Changing an antibody Fv against an Aeropyrum camini protein

An arginine stands on a helix of the target, a predicted nucleotidyltransferase from Aeropyrum camini, and pairs with a glutamate of the starting antibody Fv. Around it, the site mixes charged side chains with leucines and isoleucines. All structures and binding effects here are computed predictions, not experimental findings.

Target sequence: MRDLMHSRGDLEKTVLRIIRQIVLEEAVKLGVEIDEIVLFGSRARGEAREDSDYDILVVVKGNVGRVERRILSTRIASRAARELLIPVDVIVTTVERWRKYSKTVGTVEEAAAGEGGSLVGNRPGDSGTLK

Starting Fv: VH: QVQLQQSGAELARPGASVKLSCKASGYTFTYYSISWVKQRTGQGLEWIGENDLARDSTYHNEKFRGKATLTADKSSSTAYVQLSSLTSEDSAVYFCARTGSFSPLAYWGQGTLVTVSA VL: DVLMTQTPLSLPVSLGDQASISCRSSQSLPPHLSRFGREWYLQKPGQSPKLLIYKLSDRASGVPDRFSGSGSGTDFTLKISRVEAEDLGVYYCFQGFYTPHTFGGGTKLEIK

Predicted starting complex, target first:
Amino acid sequence: MRDLMHSRGDLEKTVLRIIRQIVLEEAVKLGVEIDEIVLFGSRARGEAREDSDYDILVVVKGNVGRVERRILSTRIASRAARELLIPVDVIVTTVERWRKYSKTVGTVEEAAAGEGGSLVGNRPGDSGTLK
Amino acid sequence: QVQLQQSGAELARPGASVKLSCKASGYTFTYYSISWVKQRTGQGLEWIGENDLARDSTYHNEKFRGKATLTADKSSSTAYVQLSSLTSEDSAVYFCARTGSFSPLAYWGQGTLVTVSA
Amino acid sequence: DVLMTQTPLSLPVSLGDQASISCRSSQSLPPHLSRFGREWYLQKPGQSPKLLIYKLSDRASGVPDRFSGSGSGTDFTLKISRVEAEDLGVYYCFQGFYTPHTFGGGTKLEIK
């Protein structure tokens, strides 16, 4: 998506807000804390059609095992399919993997880091003036 | 139990500024946006804007650009709206509201009355 | 900006009547998203607005089933099958999809 294209911005922004809220709510239900939610793929590159998938990388804090990450991704994708009727592809990773692989060619983490846009803030050290 | 507790009524003179607060509890403050809504006496509702705390960004209705400034203090779970260069047209009740899953205005504060008089 | 045209402005009723309130938006949504951002709020005298209906037809928690929402395209409707005293107040339709979000002008539901 080109940064100067405004005509699709409001619709896509609302869809992304809904996806973000689904991620956050499903994470709360599973006791998992979210570090980052990243849009990547064709939507992040500005190459998407209206019916294109939303590719979402969810970065979780703490020692969340593979099974728990899969449960979370499945719950998010299933709920998004019911609510939005648009395919949402969800991959859940950890902060450790995000840090390790964001510069490693061929990983989802690298693709998301290189082209992605965050749906949540990840700003260590925020203070009392704007949080 | 989501709660939004707003600050008390304000009496101000034209040209002054006021800062209204909305203290949130019962949920993870940074996971949800806080919107602000204006209602003049006997009139309808206007959406002022939103502080998207998850992204640390704010969005305004262009009508209120320069009039309303949205901020927050994460450590106290408090959202603010500052109204500047007050006129009688700013006399209203101001509500804060938190998003729900599919509604930007799912939970409301009790409102703060602002009266601007000479 | 999306204009929300709400009718009627005042709706006098007797207790037990059916009530119907209409709202028209100046813009539509793609069909697969047509339910989103279509909401109804009730503001009772001296109170904050309260969410009644979201996603066109979904009732918020604690809202009685005598409230129903429906619509298609740019038109949507709130119906109350049997008005009770607790239903009196001002009803607002709302679009929460496009920025800025916008309200209808309100409908005062009051006793004849």
């Amino acid at each position: 998506m080109r940064d100067l294209m405004h005509s699709r911005g409001d619709l896509e922004k609302t869809v992304l807000r809904i996806i973000r809220q689904i991620v956050l709510e499903e994470a709360v239900k599973l006791g998992v804390e979210i570090d980052e939610i990243v849009l990547f793929g064709s939507r992040a590159r500005g190459e998407a059609r209206e019916d294109s998938d939303y590719d979402i990388l969810v970065v979780v804090k703490g020692n969340v095992g593979r099974v728990e990450r899969r449960i979370l991704s499945t719950r998010i994708a299933s709920r998004a399919a019911r609510e939005l009727l648009i395919p949402v592809d969800v991959i859940v990773t950890t902060v450790e993997r995000w840090r390790k692989y964001s510069k490693t060619v061929g990983t989802v983490e690298e693709a998301a880091a290189g082209e992605g846009g965050s749906l949540v803030g990840n700003r260590p050290g925020d203070s009392g003036t704007l949080k | 139990q989501v709660q939004l507790q707003q600050s008390g009524a304000e009496l101000a003179r034209p040209g002054a500024s006021v800062k209204l607060s909305c203290k949130a509890s019962g949920y993870t403050f940074t996971y949800y946006s806080i919107s602000w809504v204006k209602q003049r006496t006997g009139q309808g509702l206007e959406w002022i804007g939103e502080n998207d705390l998850a992204r640390d960004s704010t969005y305004h209705n262009e009508k209120f650009r320069g009039k309303a400034t949205l901020t927050a203090d994460k450590s106290s779970s408090t959202a603010y709206v500052q109204l500047s260069s007050l006129t009688s047209e700013d006399s209203a009740v101001y509500f804060c509201a938190r998003t729900g899953s599919f509604s930007p205005l799912a939970y409301w504060g009790q409102g703060t009355l602002v009266t601007v008089s000479a | 900006d999306v204009l929300m045209t709400q009718t009627p402005l005042s709706l006098p009723v007797s207790l037990g009547d059916q009530a119907s309130i209409s709202c028209r938006s100046s813009q539509s949504l793609p069909p697969h998203l047509s339910r989103f951002g279509r909401e109804w709020y009730l503001q009772k005298p001296g109170q904050s607005p309260k969410l009644l209906i979201y996603k066109l037809s979904d009732r918020a928690s604690g809202v009685p089933d005598r409230f129903s929402g429906s619509g298609s395209g740019t038109d949507f409707t709130l119906k109350i099958s049997r008005v009770e005293a607790e239903d009196l107040g001002v009803y607002y339709c709302f679009q929460g999809f496009y920025t800025p979000h916008t309200f209808g002008g309100g409908t005062k539901l009051e006793i004849k």

Binder residues are marked HC for the heavy chain or LC for the light chain, and unmarked residues are the target's. Numbering runs sequentially along each chain and follows no antibody scheme.

Round 1 assesses HC Y31F with LC F36Y, and the variant is predicted to bind far less strongly than the starting design. Beforehand, HC Tyr31 in CDR-H1 rests on Leu24 and Val28 and hydrogen-bonds to the Ile34 backbone, while LC Phe36 in CDR-L1 lies against Ile18, Glu83 and Leu84. The variant cannot be placed reliably on the target, so its contacts are unknown. One ring loses a hydroxyl and the other gains one. Burying that new polar group in a largely hydrophobic patch may be costly, but the two effects cannot be separated.

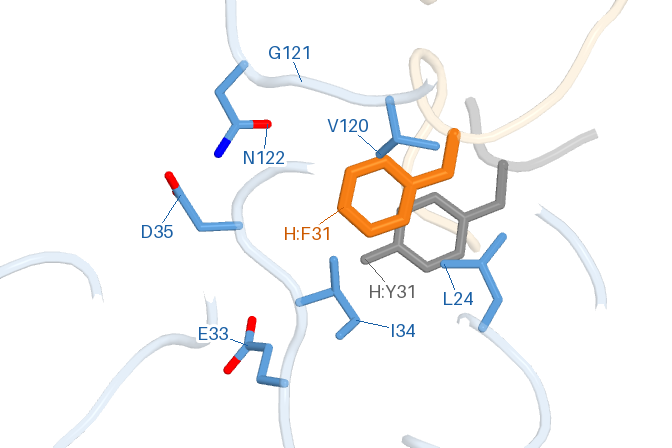
HC Y31F near target Leu24, Ile34 and Val120, with the old side chain gray, the new one orange and target residues blue. In every panel, a dashed line is a polar contact in that particular model; only those that persist from model to model count as bonds in the text.

In round 2, with HC G100D and LC P30N, predicted affinity stays about where it was. HC Gly100 in CDR-H3 only grazes Gln21 and Glu25, and the aspartate puts a negative charge close to the negative Glu25. LC Pro30 sits against Leu11, whereas the asparagine merely brushes His6 and Leu11. The binder shifts, and HC Ser101 loses its hydrogen bond to Glu25. These contacts look unfavorable and do not explain the even result. The starting design remains the running best.

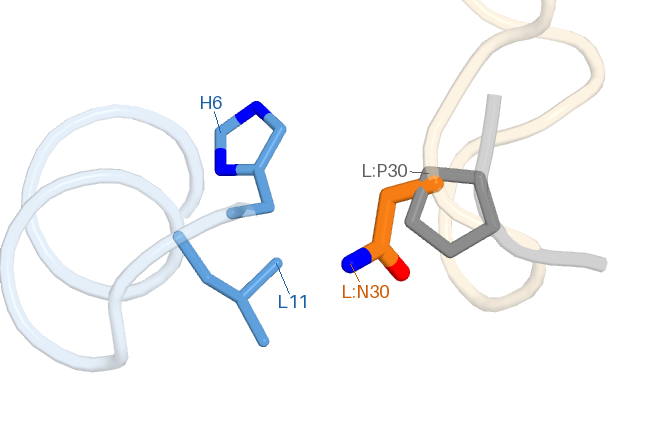
LC P30N beside target His6 and Leu11, with the old binder overlaid on the new pose.

Round 3 puts LC L33I in the binder: likely on par with the running best. This CDR-L1 leucine touches Leu11 and Val15, and the isoleucine keeps only Leu11. HC Tyr31 also loses its bond to the Ile34 backbone. A hydrophobic contact with Leu11 may be enough here. The change is not kept.

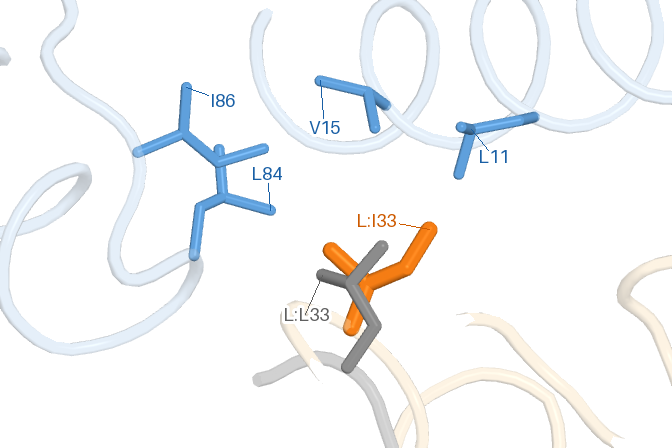
LC L33I among target Leu11, Val15, Leu84 and Ile86.

When it comes to HC R55K and LC Y98K in round 4, modelled binding gets better. HC Arg55 in CDR-H2 hydrogen-bonds to the Ser118 backbone and leans on Leu119. The lysine does the same, but also lies against Val120 and Asn122, and its backbone bonds to that of Asn122. In CDR-L3, LC Lys98 touches Asp10 as the tyrosine did, now with a complementary charge. Elsewhere, HC Tyr32 gains a hydrogen bond to Glu25 and HC Tyr31 loses its bond to Ile34. A closer fit to the target loop, the charge match or both could account for the gain. Both changes enter the running best.

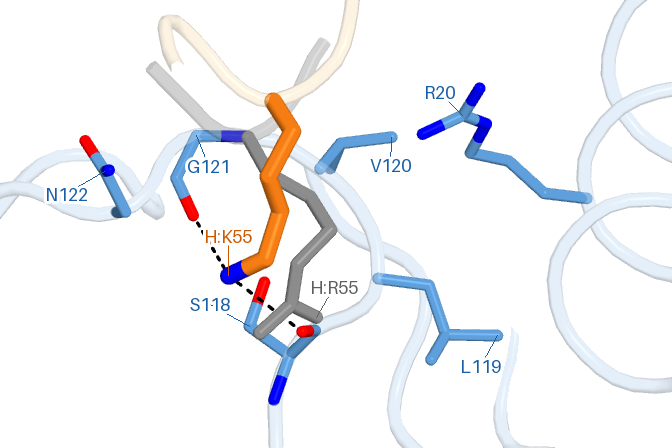
HC R55K with target Arg20 and the stretch from Ser118 to Asn122.

In round 5, the interaction made by the variant with HC Y31H and LC T99D is expected to keep roughly the strength of the running best. The smaller histidine retains the tyrosine's backbone hydrogen bond to Gln21 and its contact with Leu24, but no longer reaches Val28. LC Thr99 in CDR-L3 has no lasting partner, while the aspartate forms a salt bridge with Lys13. Nearby, the LC Phe97 backbone loses its bond to Thr14, which may offset the new bridge. Neither change is carried forward.

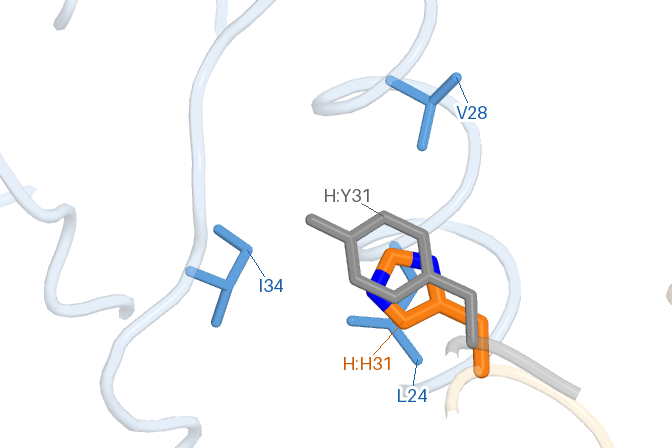
HC Y31H beside target Leu24, Val28 and Ile34.

Round 6 takes HC Y31H alone, and it is predicted to be binding-neutral. Again the histidine holds Gln21 and Leu24 and gives up Val28. LC Leu29 gains contact with Leu11, and LC Lys55 bonds to the Glu83 backbone. The Val28 contact thus appears dispensable, or at least easily compensated. The running best is unchanged.

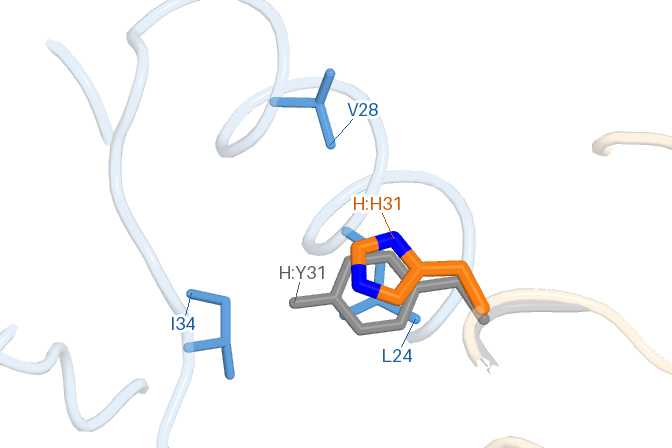
HC Y31H with target Leu24, Val28 and Ile34 drawn around it.

Round 7 assesses LC L29V, and the variant is computed to bind about as strongly as the running best. The CDR-L1 leucine hardly reaches Leu11, while the shorter valine settles against it in a shifted pose. Meanwhile LC Arg35 loses its hydrogen bond to the Glu83 backbone, so the gain and loss may cancel. The leucine stays.

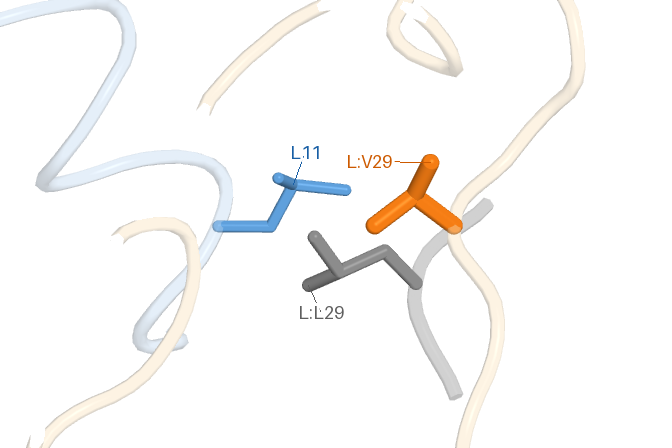
LC L29V next to target Leu11.

In round 8, with HC Y32L and LC L29Y, predicted affinity falls sharply. HC Tyr32 lies against Glu25 and hydrogen-bonds to it, a bond that a leucine side chain cannot make. Neither new residue keeps a stable contact with the target, and the binder moves. HC Tyr31 trades its bond to Gln21 for one to Ile34, HC Lys55 leaves Val120, LC Leu33 reaches Leu84, and LC Arg35 exchanges its bond to the Glu83 backbone for a salt bridge with that residue. The lost hold on Glu25 or the added bulk in CDR-L1 could be responsible. Both changes are dropped.

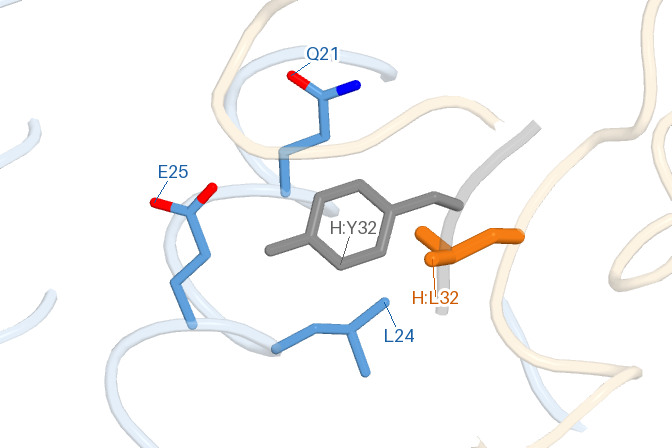
HC Y32L near target Gln21, Leu24 and Glu25.

Round 9 puts LC R35K in the binder: likely level with the running best. The CDR-L1 arginine bonds to the Glu83 backbone and rests on Leu85. Lysine keeps the charge but makes no persistent contact, which suggests that those interactions contribute little. The arginine is retained.

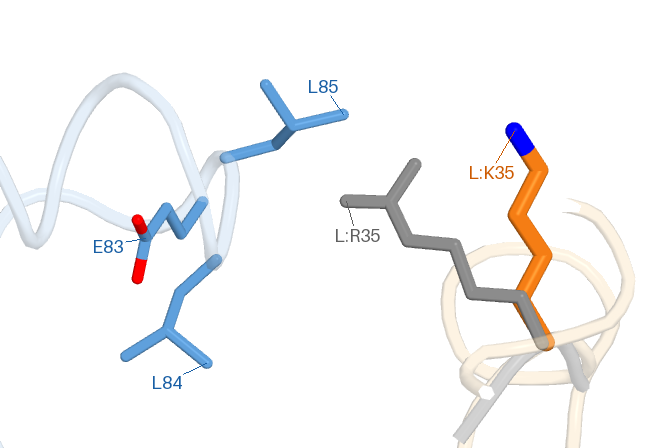
LC R35K alongside target Glu83, Leu84 and Leu85.

As for HC S101T in round 10, modelled binding improves. Serine and threonine at this CDR-H3 position both hydrogen-bond to Glu25 and Arg79, and the variant loses the salt bridge from LC Lys55 to Glu83. The contacts therefore do not explain the gain. Threonine keeps the hydroxyl and adds a methyl, and that branching may steady the loop. The change joins the running best.

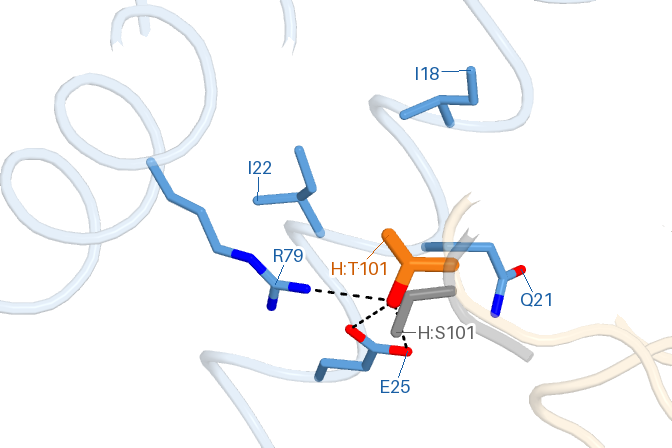
HC S101T among target Ile18, Gln21, Ile22, Glu25 and Arg79.

In round 11, the interaction made by the HC A54W variant is predicted to stay about as strong as that of the running best. The CDR-H2 alanine touches Arg20 and makes a backbone-to-backbone hydrogen bond with Gly121. Tryptophan spreads over Arg20, Leu24, Ile34, Asp35 and Ile37, but the Gly121 bond disappears, as do the bonds from HC Ser33 to Arg17 and from HC Lys55 to Ser118. The wider packing seems to be paid for in hydrogen bonds. The alanine stays.

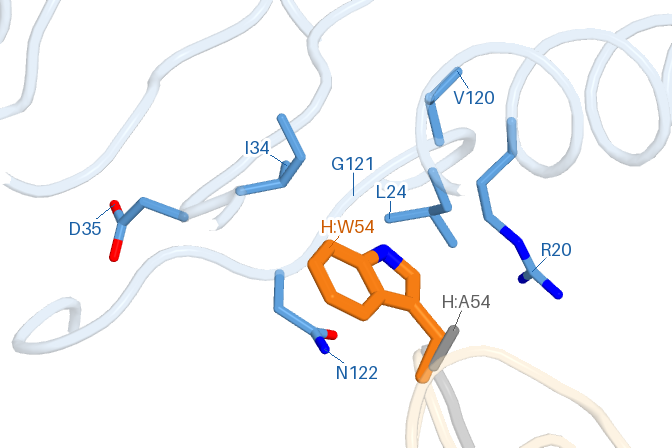
HC A54W with target Arg20, Leu24, Ile34, Asp35 and Gly121.

Round 12 pairs HC Y31H with HC P104Q, a predicted gain for binding. The histidine once more keeps Gln21 and Leu24 and loses Val28. Neither proline nor glutamine at HC position 104 engages the target steadily, but in the same loop HC Thr101 now presses against Glu25 and HC Ser103 hydrogen-bonds to Arg17. Removing the rigid proline may let CDR-H3 settle more closely. The neutral result in round 6 fits that reading, although the background differs and HC P104Q is not tested alone. Both changes are carried forward.

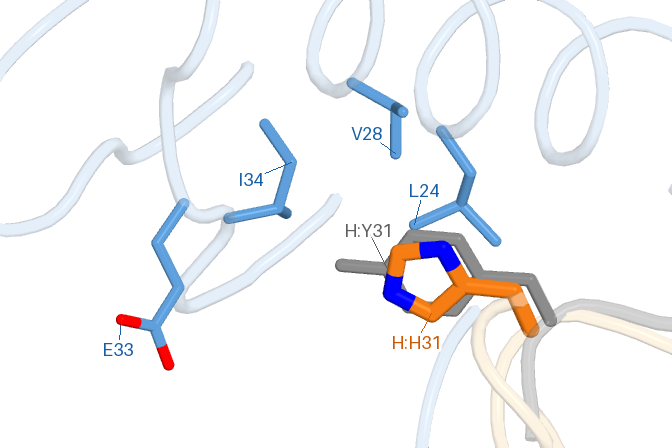
HC Y31H near target Leu24, Val28, Glu33 and Ile34.

Round 13 assesses HC Y32D, and the variant is expected to bind less strongly than the running best. The tyrosine's packing and hydrogen bond with Glu25 are gone. Aspartate bonds to Gln21 instead, but brings its carboxylate near that of Glu25. Lost contact and charge repulsion probably both contribute, and the result supports a role for this tyrosine in round 8. The change is dropped.

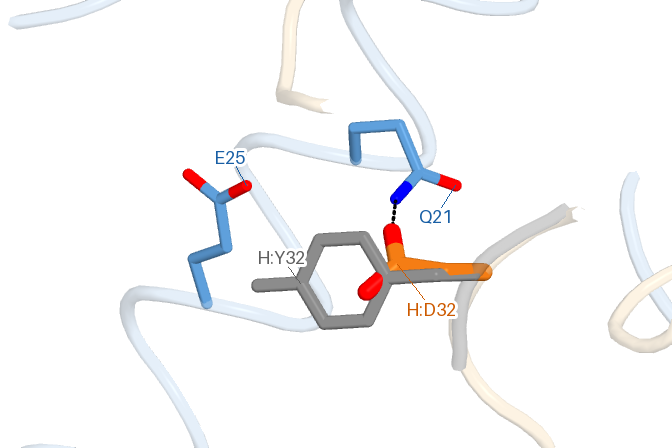
HC Y32D beside target Gln21 and Glu25.

In round 14, with HC T28I, computed affinity is about unchanged. Both side chains only skim Val28 from CDR-H1, so the added hydrophobic surface apparently finds little to cover. The threonine stays.

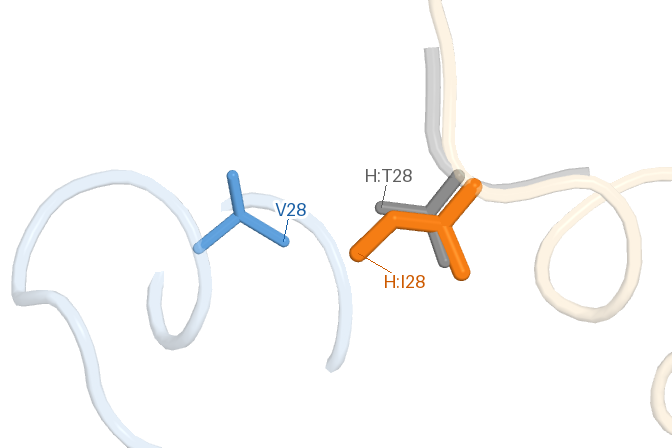
HC T28I next to target Val28.

The best design overall comes from round 12 and carries HC Y31H, HC R55K, HC S101T, HC P104Q and LC Y98K. It is predicted to bind far better than the start, with a confidently modelled interface.

Final Fv: VH: QVQLQQSGAELARPGASVKLSCKASGYTFTHYSISWVKQRTGQGLEWIGENDLAKDSTYHNEKFRGKATLTADKSSSTAYVQLSSLTSEDSAVYFCARTGTFSQLAYWGQGTLVTVSA VL: DVLMTQTPLSLPVSLGDQASISCRSSQSLPPHLSRFGREWYLQKPGQSPKLLIYKLSDRASGVPDRFSGSGSGTDFTLKISRVEAEDLGVYYCFQGFKTPHTFGGGTKLEIK

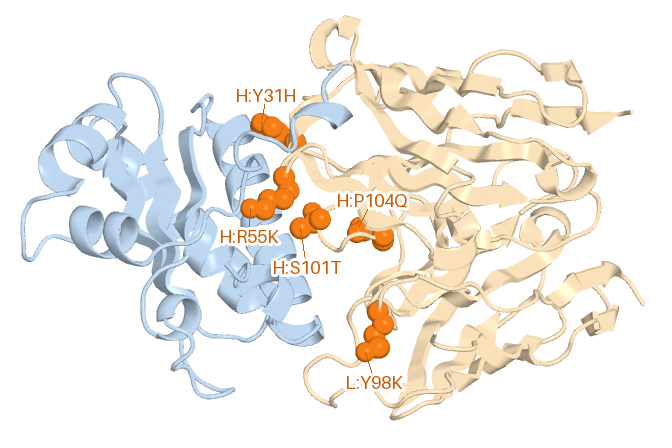
The whole final complex, with the target pale blue, the binder pale orange and side chains that differ from the start as orange spheres.

The predictions favor a binder that matches the charged and polar residues along the target's helix. Acidic HC Glu50 and HC Asp52 pair with Arg17, the latter also with Arg20, while HC Ser33 and HC Ser103 add hydrogen bonds to Arg17. Glu25 suits uncharged hydroxyl-bearing partners, HC Tyr32 and HC Thr101, and the threonine also reaches Arg79. The lysines at HC 55 and LC 98 are favored as a pair, one lying along the loop at Ser118 and Val120, the other ending up in a salt bridge with Asp10. Glutamine at HC 104 is favored together with histidine at HC 31, which covers Leu24.

The hydrophobic part of the site takes aromatic HC Phe102 and LC Phe36 around Ile18, and an aliphatic side chain at LC 33 against Leu11. Alanine is enough at HC 54, and extra contacts that displace existing hydrogen bonds bring no predicted benefit. The predictions argue against replacing HC Tyr32 with an acid beside Glu25, and strongly against combining HC Y32L with LC L29Y or HC Y31F with LC F36Y.